Substitutions in a minibinder against NADH dehydrogenase [ubiquinone] 1 alpha subcomplex subunit 2

The target was NADH dehydrogenase [ubiquinone] 1 alpha subcomplex subunit 2.

Target sequence: MAAAVRFGQHLKELRIHLCQKSSASKGVRDFIEKYYVDIKKSNQQLPILIRECSGVKPKVYARFEMGKESSVPLSDMNSERVLESINNLAK

Starting binder sequence: GERELLFSAPLEVDGEEVTVNVYREDDKLIIEVILPDEEYVFTINASEKNYVIRAREKRIAPGKYAVEIEIGPYIPIEVILDPEALEAAQ

Predicted structure:
Amino acid sequence: MAAAVRFGQHLKELRIHLCQKSSASKGVRDFIEKYYVDIKKSNQQLPILIRECSGVKPKVYARFEMGKESSVPLSDMNSERVLESINNLAK
Amino acid sequence: GERELLFSAPLEVDGEEVTVNVYREDDKLIIEVILPDEEYVFTINASEKNYVIRAREKRIAPGKYAVEIEIGPYIPIEVILDPEALEAAQ
């Protein structure tokens, strides 16, 4: 299964949006609880922003070189699919 | 295990009183953000021996504010008080 890896230097920032209460964000909350610290330890120089906002639909954004940005919605995923989605996005 | 208080600070964010508490319980951090009418709790598996913790008001856009919580080099959490500010923060 996809584990936290060291992302390439082309990735400049990750931003993760979630709601602390909605069911749509439960997988993101579980992901942060279970996996976030290990990912950050493997990528200490990478800014990773966890942004909670009431009612927001969960989503992750990756910013790359030259201002290029991609994003993936995370609604209704379990934590393992969230992890996989983030790893794929950050390639 | 026993819940140990690691950090507690009152803040004023965009005119609202906010309290940030961080506890350690076993191999978890519990991060509590208390506003007048609601509270938020983040739970994170973490087992560092020591943490450096800071909480502050952060301006994320003109006239838009968040509570920023940093726990060592690992965990910057932003609680955005206004949904419209999230889009402004980009």

All structures and effects on binding described here were computational predictions, not measurements.

The first mutant carried Ser47Thr, and its predicted affinity was about that of the starting design. Neither side chain at this binder loop position held a steady contact with the target, so the added methyl group probably had little to act on. The starting design remained the running best.

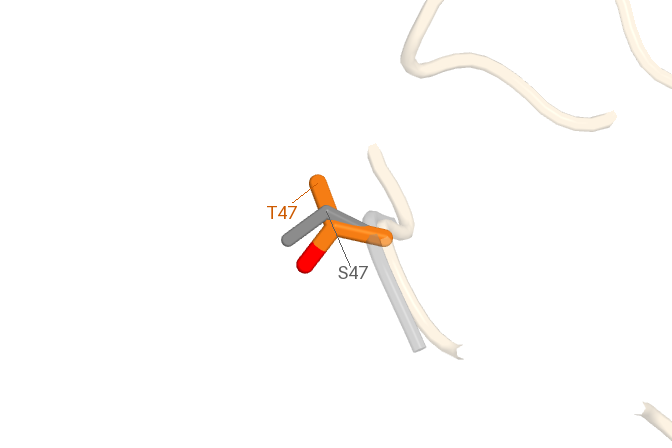
Ser47Thr, with the old side chain in gray and the new one in orange; target residues, blue in these close-ups, are too distant to appear here. Throughout, dashed lines are the polar contacts of just the one model drawn; only those that persist from model to model count as bonds in the text.

Pro73Trp with Ile80Glu came out far behind in the prediction. The binder's Pro73 had no stable contact, but its Ile80, in strand 7, had rested against the target's Arg51 and Cys53 and paired backbones with Glu52. The mutant could not be placed reliably on the target. Putting a charge into that snug site may have been costly, though the bulky tryptophan could also have contributed.

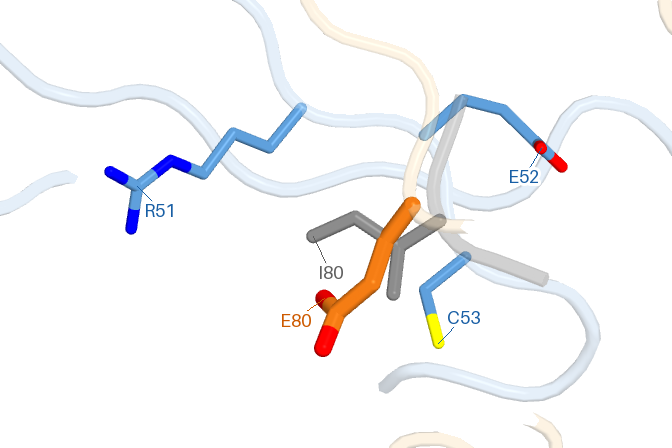
Ile80Glu with the target's Arg51, Glu52 and Cys53.

A mutant combining Glu38Gly and Ile75Val was expected to be a much weaker binder. In binder strand 4, glycine gave up the glutamate's faint contact with the target's Lys21. In strand 7, Val75 kept the isoleucine's contact with the target's Tyr36 and added Lys40 and Ile48, while the binder's Tyr74 lost Lys40. These shifts did not readily explain so large a drop, although glycine can destabilize a strand.

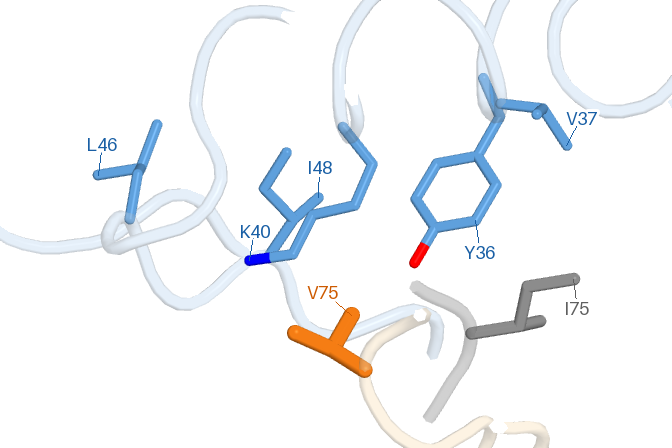
Ile75Val with the target's Tyr36, Val37, Lys40, Leu46 and Ile48.

With Glu38Tyr alone, predicted affinity fell. The tyrosine lay against the target's Lys21, which the glutamate had only grazed. Closer contact was therefore not enough, and a negative charge near that lysine may have mattered more.

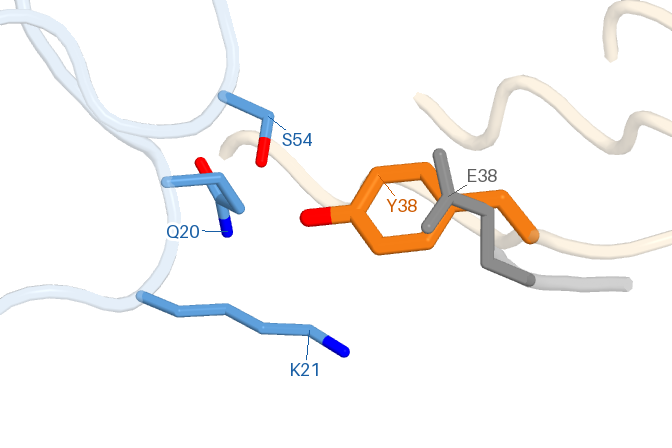
Glu38Tyr with the target's Gln20, Lys21 and Ser54.

Glu38Ile together with Ala89His underperformed by a wide margin in silico. Ile38 leaned on the target's Lys21. In the binder's helix, His89 traded the alanine's light touch on the target's Arg51 for packing and a hydrogen bond with Arg15, and neighboring binder residues gained hydrogen bonds to the target's Arg51 and Tyr61. The new contacts did not account for the decline; removal of the acid at 38 was again a possible contributor.

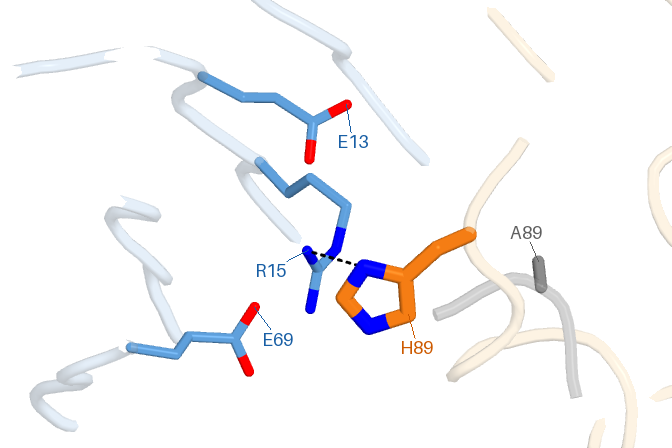
Ala89His with the target's Glu13, Arg15 and Glu69, the old binder overlaid on the new pose.

The Leu86Phe mutant was expected to be a stronger binder. From the binder's helix, the phenylalanine met the same target residues as the leucine: His17, Arg51, Cys53 and Val56. Its broader, flat ring presumably covered that patch more fully. This mutant became the running best.

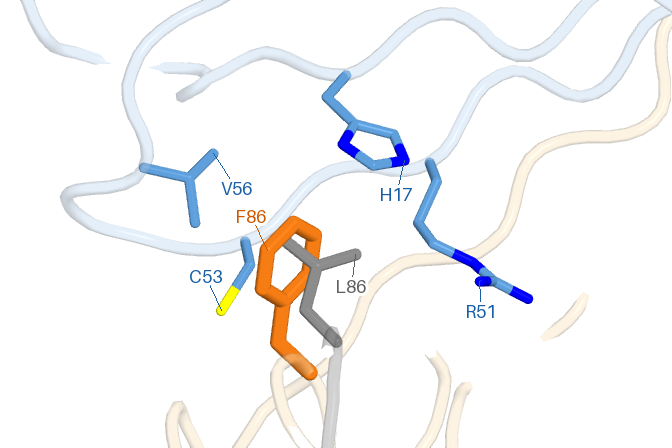
Leu86Phe with the target's His17, Arg51, Cys53 and Val56.

Adding Asn45Lys and Pro73Gln to the running best lowered predicted affinity. Asn45, in binder strand 4, had lain against the target's Glu33 and hydrogen-bonded to its backbone. Lysine kept only the backbone-to-backbone bond there and formed a salt bridge with the target's Asp38, while Gln73 lost the proline's marginal contact with the target's Lys40. An exposed salt bridge may have been a poor trade for the asparagine's close fit, but the two substitutions were not separated.

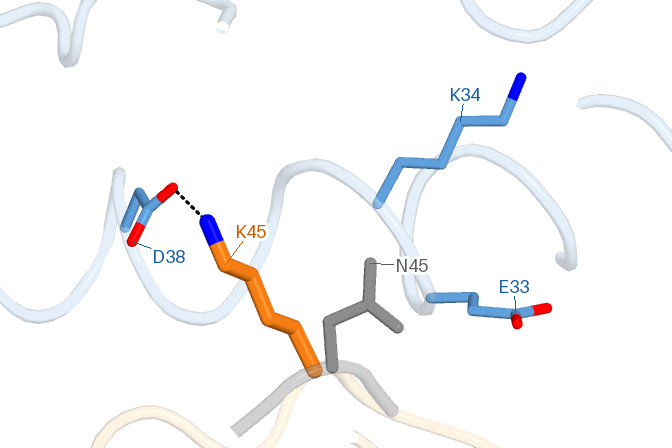
Asn45Lys with the target's Glu33, Lys34 and Asp38.

Glu39Gln with Glu48Arg came out behind in the prediction. Binder position 39 only brushed the target's Lys21 in either form. The loop residue Glu48, however, had formed a salt bridge with the target's Lys41, and arginine found no steady partner. That charge reversal was the likelier cause, though the binder's Tyr40 also lost contact with the target's Gln20.

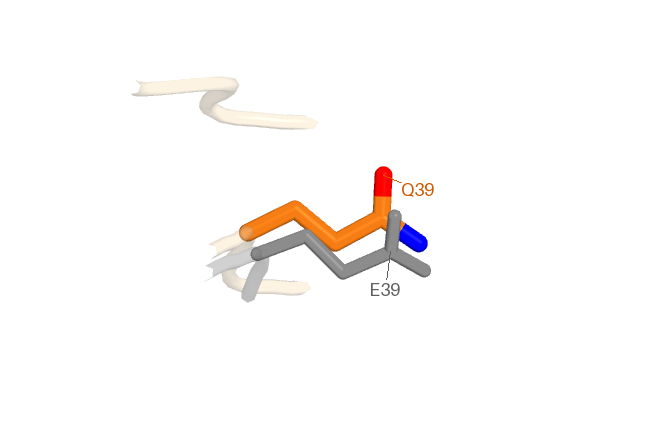
Glu39Gln, with no target residue near enough to be drawn.

Predicted affinity fell sharply with Glu78Lys. Glu78, in binder strand 7, had paired backbones with the target's Ile50 and Glu52, lain against Leu49 and Arg51, and formed a salt bridge with Arg51. Lysine kept the backbone bonds but placed a positive charge beside that arginine. The binder's Pro76 also lost its backbone bond to the target's Ile50, and Ile80 its contact with Arg51, suggesting that losing the charge pair loosened the strand.

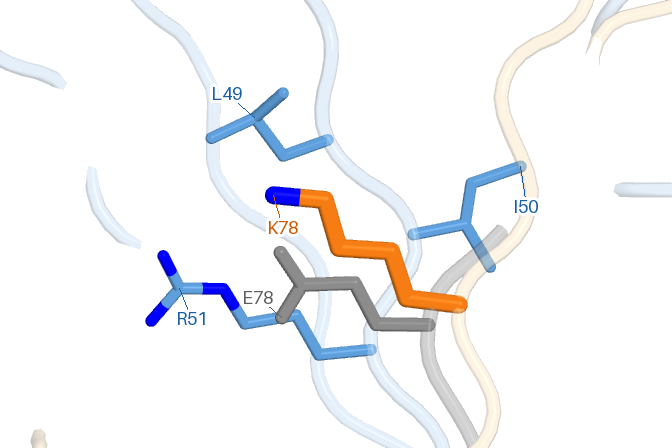
Glu78Lys with the target's Leu49, Ile50 and Arg51.

The Glu38Ala and Ala89Leu mutant underperformed in silico. In the running best, Glu38 formed a salt bridge with the target's Lys21, and alanine left no lasting contact. Leu89 only skimmed the target's Arg51, as Ala89 had, and the binder's Gln90 gained a hydrogen bond to the target's Tyr61. Loss of the acid at 38 was a plausible cause, consistent with the other replacements there.

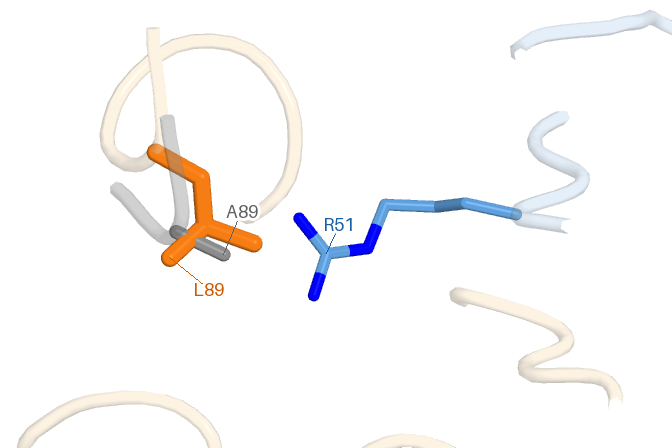
Ala89Leu with the target's Arg51.

Glu78Ala was expected to make a far weaker binder. The salt bridge and backbone pairing at this position vanished, leaving a glancing contact with the target's Ile50, and the binder's Tyr74 and Ile75 lost their contacts with the target's Tyr36. Since alanine carries no charge, repulsion could not explain both results at 78. The glutamate itself appeared to anchor the strand.

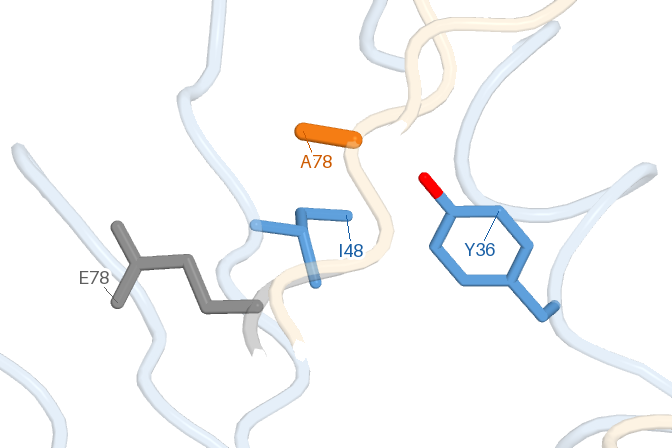
Glu78Ala with the target's Tyr36 and Ile48, the old binder overlaid on the new pose.

Thr43Val with Phe86Tyr left predicted affinity essentially unchanged. In binder strand 4, valine sat against the target's Glu33 just as the similarly shaped threonine had. Tyr86 kept the phenylalanine's contacts and added a hydrogen bond to the target's His17, with no evident net benefit for the pair. Neither substitution was carried forward from this mutant.

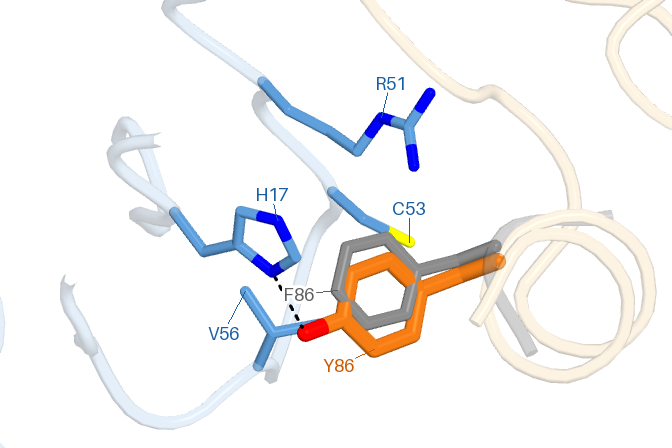
Phe86Tyr with the target's His17, Arg51, Cys53 and Val56.

The Phe42His mutant came out behind in the prediction. Histidine, in binder strand 4, still contacted the target's Gln20 and Glu52 and gained a hydrogen bond to Glu52. However, backbone bonds from the binder's Val41 to the target's Gln20 and from Pro76 to the target's Ile50 were lost. The larger, nonpolar ring may have been better at keeping both strands seated.

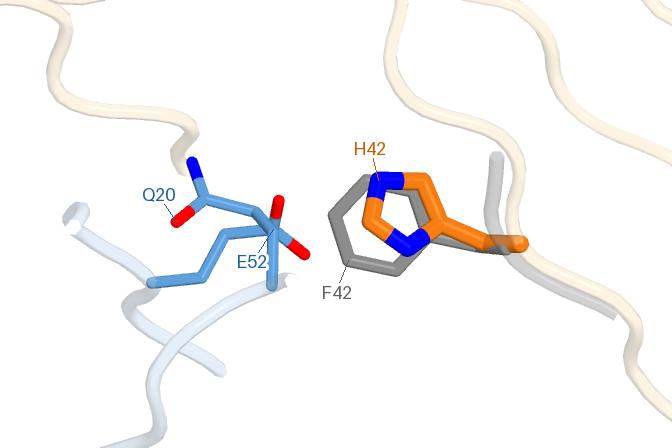
Phe42His with the target's Gln20 and Glu52.

Predicted affinity dropped with Glu39Tyr and Ile75Glu. Tyr39, like the glutamate, hardly reached the target's Lys21. Glu75 left the isoleucine's place against the target's Tyr36 for a salt bridge with Lys40 and contacts with Pro47 and Leu49. Strand 4 shifted too: the binder's Ile44 and Asn45 moved from the target's Ile32 and Glu33 to Val37, and Ser47 gained a hydrogen bond to the target's Lys41. The new arrangement apparently did not repay what it displaced.

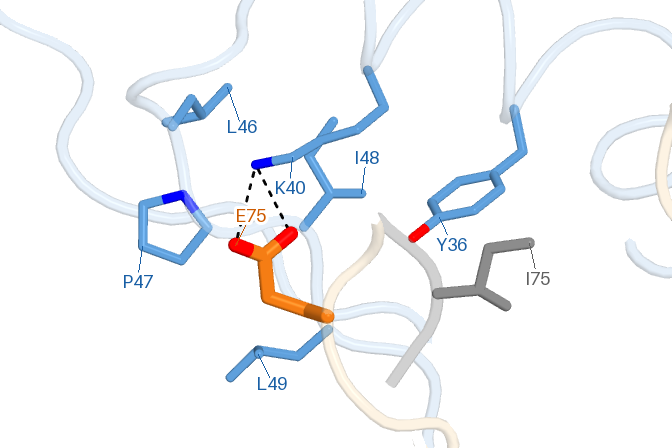
Ile75Glu with the target's Tyr36, Lys40, Pro47 and Leu49, the old binder overlaid on the new pose.

Pro73Leu performed on a par with the running best in silico and was not kept. The proline had only grazed the target's Lys40, and leucine made no steady contact. This tolerance hinted that Ile80Glu and Asn45Lys had driven the earlier losses, although tryptophan and glutamine at 73 were never tested alone.

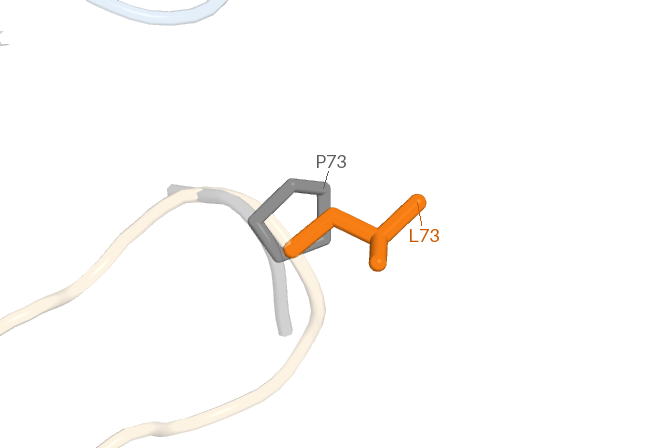
Pro73Leu, with no target residue near enough to be drawn.

Thr43Val with Pro76His came out far ahead in the prediction. Val43 again kept the threonine's contact with the target's Glu33. In binder strand 7, His76 retained the proline's backbone bond to the target's Ile50, and added packing against Leu49 and a backbone hydrogen bond to Tyr36. Unlike proline, histidine has a backbone NH to donate, which may suit this strand pairing. The new contacts and the earlier neutral mutant containing Val43 pointed to His76, but it was not tested alone. Both substitutions entered the running best.

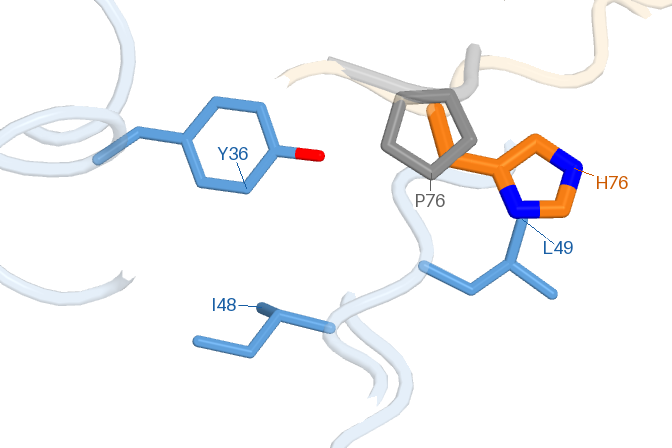
Pro76His with the target's Tyr36, Ile48 and Leu49.

With Tyr40His, predicted affinity held about level. The tyrosine, in binder strand 4, had rested on the target's Gln20 and Lys21; histidine kept Gln20 and hydrogen-bonded to Glu52. Small changes elsewhere, including loss of the backbone bond from the binder's Glu39 to the target's Lys21, may have offset that gain. Tyr40 was retained.

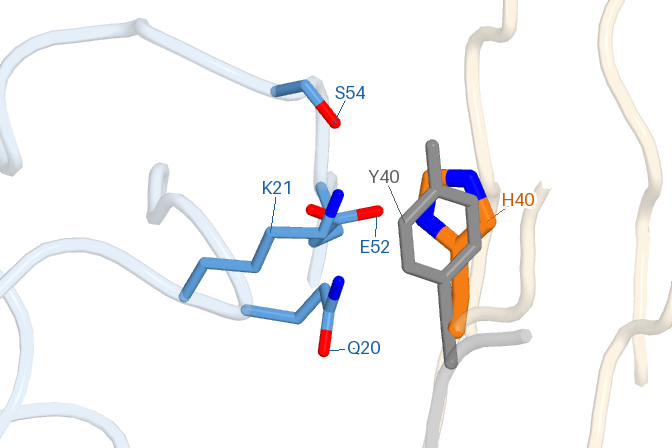
Tyr40His with the target's Gln20, Lys21, Glu52 and Ser54.

The best design overall carried Thr43Val, Pro76His and Leu86Phe. It had a confidently modelled interface and was expected to be a much stronger binder than the starting design.

Final binder sequence: GERELLFSAPLEVDGEEVTVNVYREDDKLIIEVILPDEEYVFVINASEKNYVIRAREKRIAPGKYAVEIEIGPYIHIEVILDPEAFEAAQ

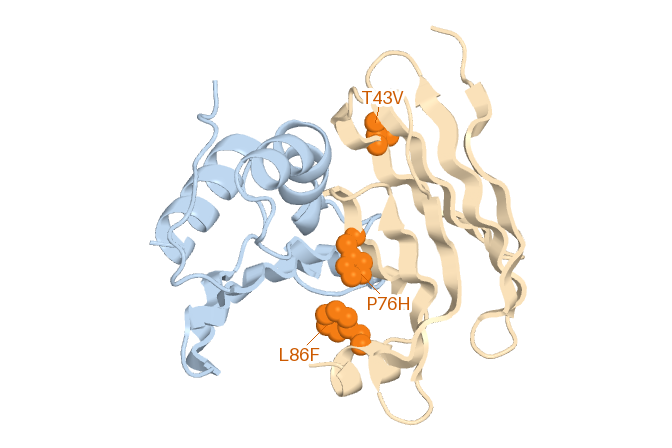
The final complex, with the target in pale blue, the binder in pale orange and the side chains that differ from the start as orange spheres.

The predictions favored a binder whose strand 7 paired backbones with the target's Ile50 and Glu52. The clearest side-chain requirement was glutamate at binder position 78, facing the target's Arg51. Around it, the favored design had isoleucine at 75 against the target's Tyr36, histidine at 76 against Leu49, and isoleucine at 80 against Arg51 and Cys53. In the helix, an aromatic ring at 86 suited the target's His17, Arg51, Cys53 and Val56.

Along binder strand 4, the predictions favored phenylalanine at 42 against the target's Gln20 and Glu52 and, less certainly, asparagine at 45 beside Glu33. They also favored an acid at 38 near the target's Lys21, and probably at loop position 48 near Lys41. Binder positions 40, 43, 47 and 73 tolerated the particular changes to histidine, valine, threonine and leucine, respectively. The changes to avoid were removing the acid at 78 or 38, putting histidine at 42 and, on the evidence of paired substitutions, charging 75 or 80. A new hydrogen bond or salt bridge did not by itself raise predicted affinity, and mutants that gained one while losing existing backbone bonds fared no better or fell behind.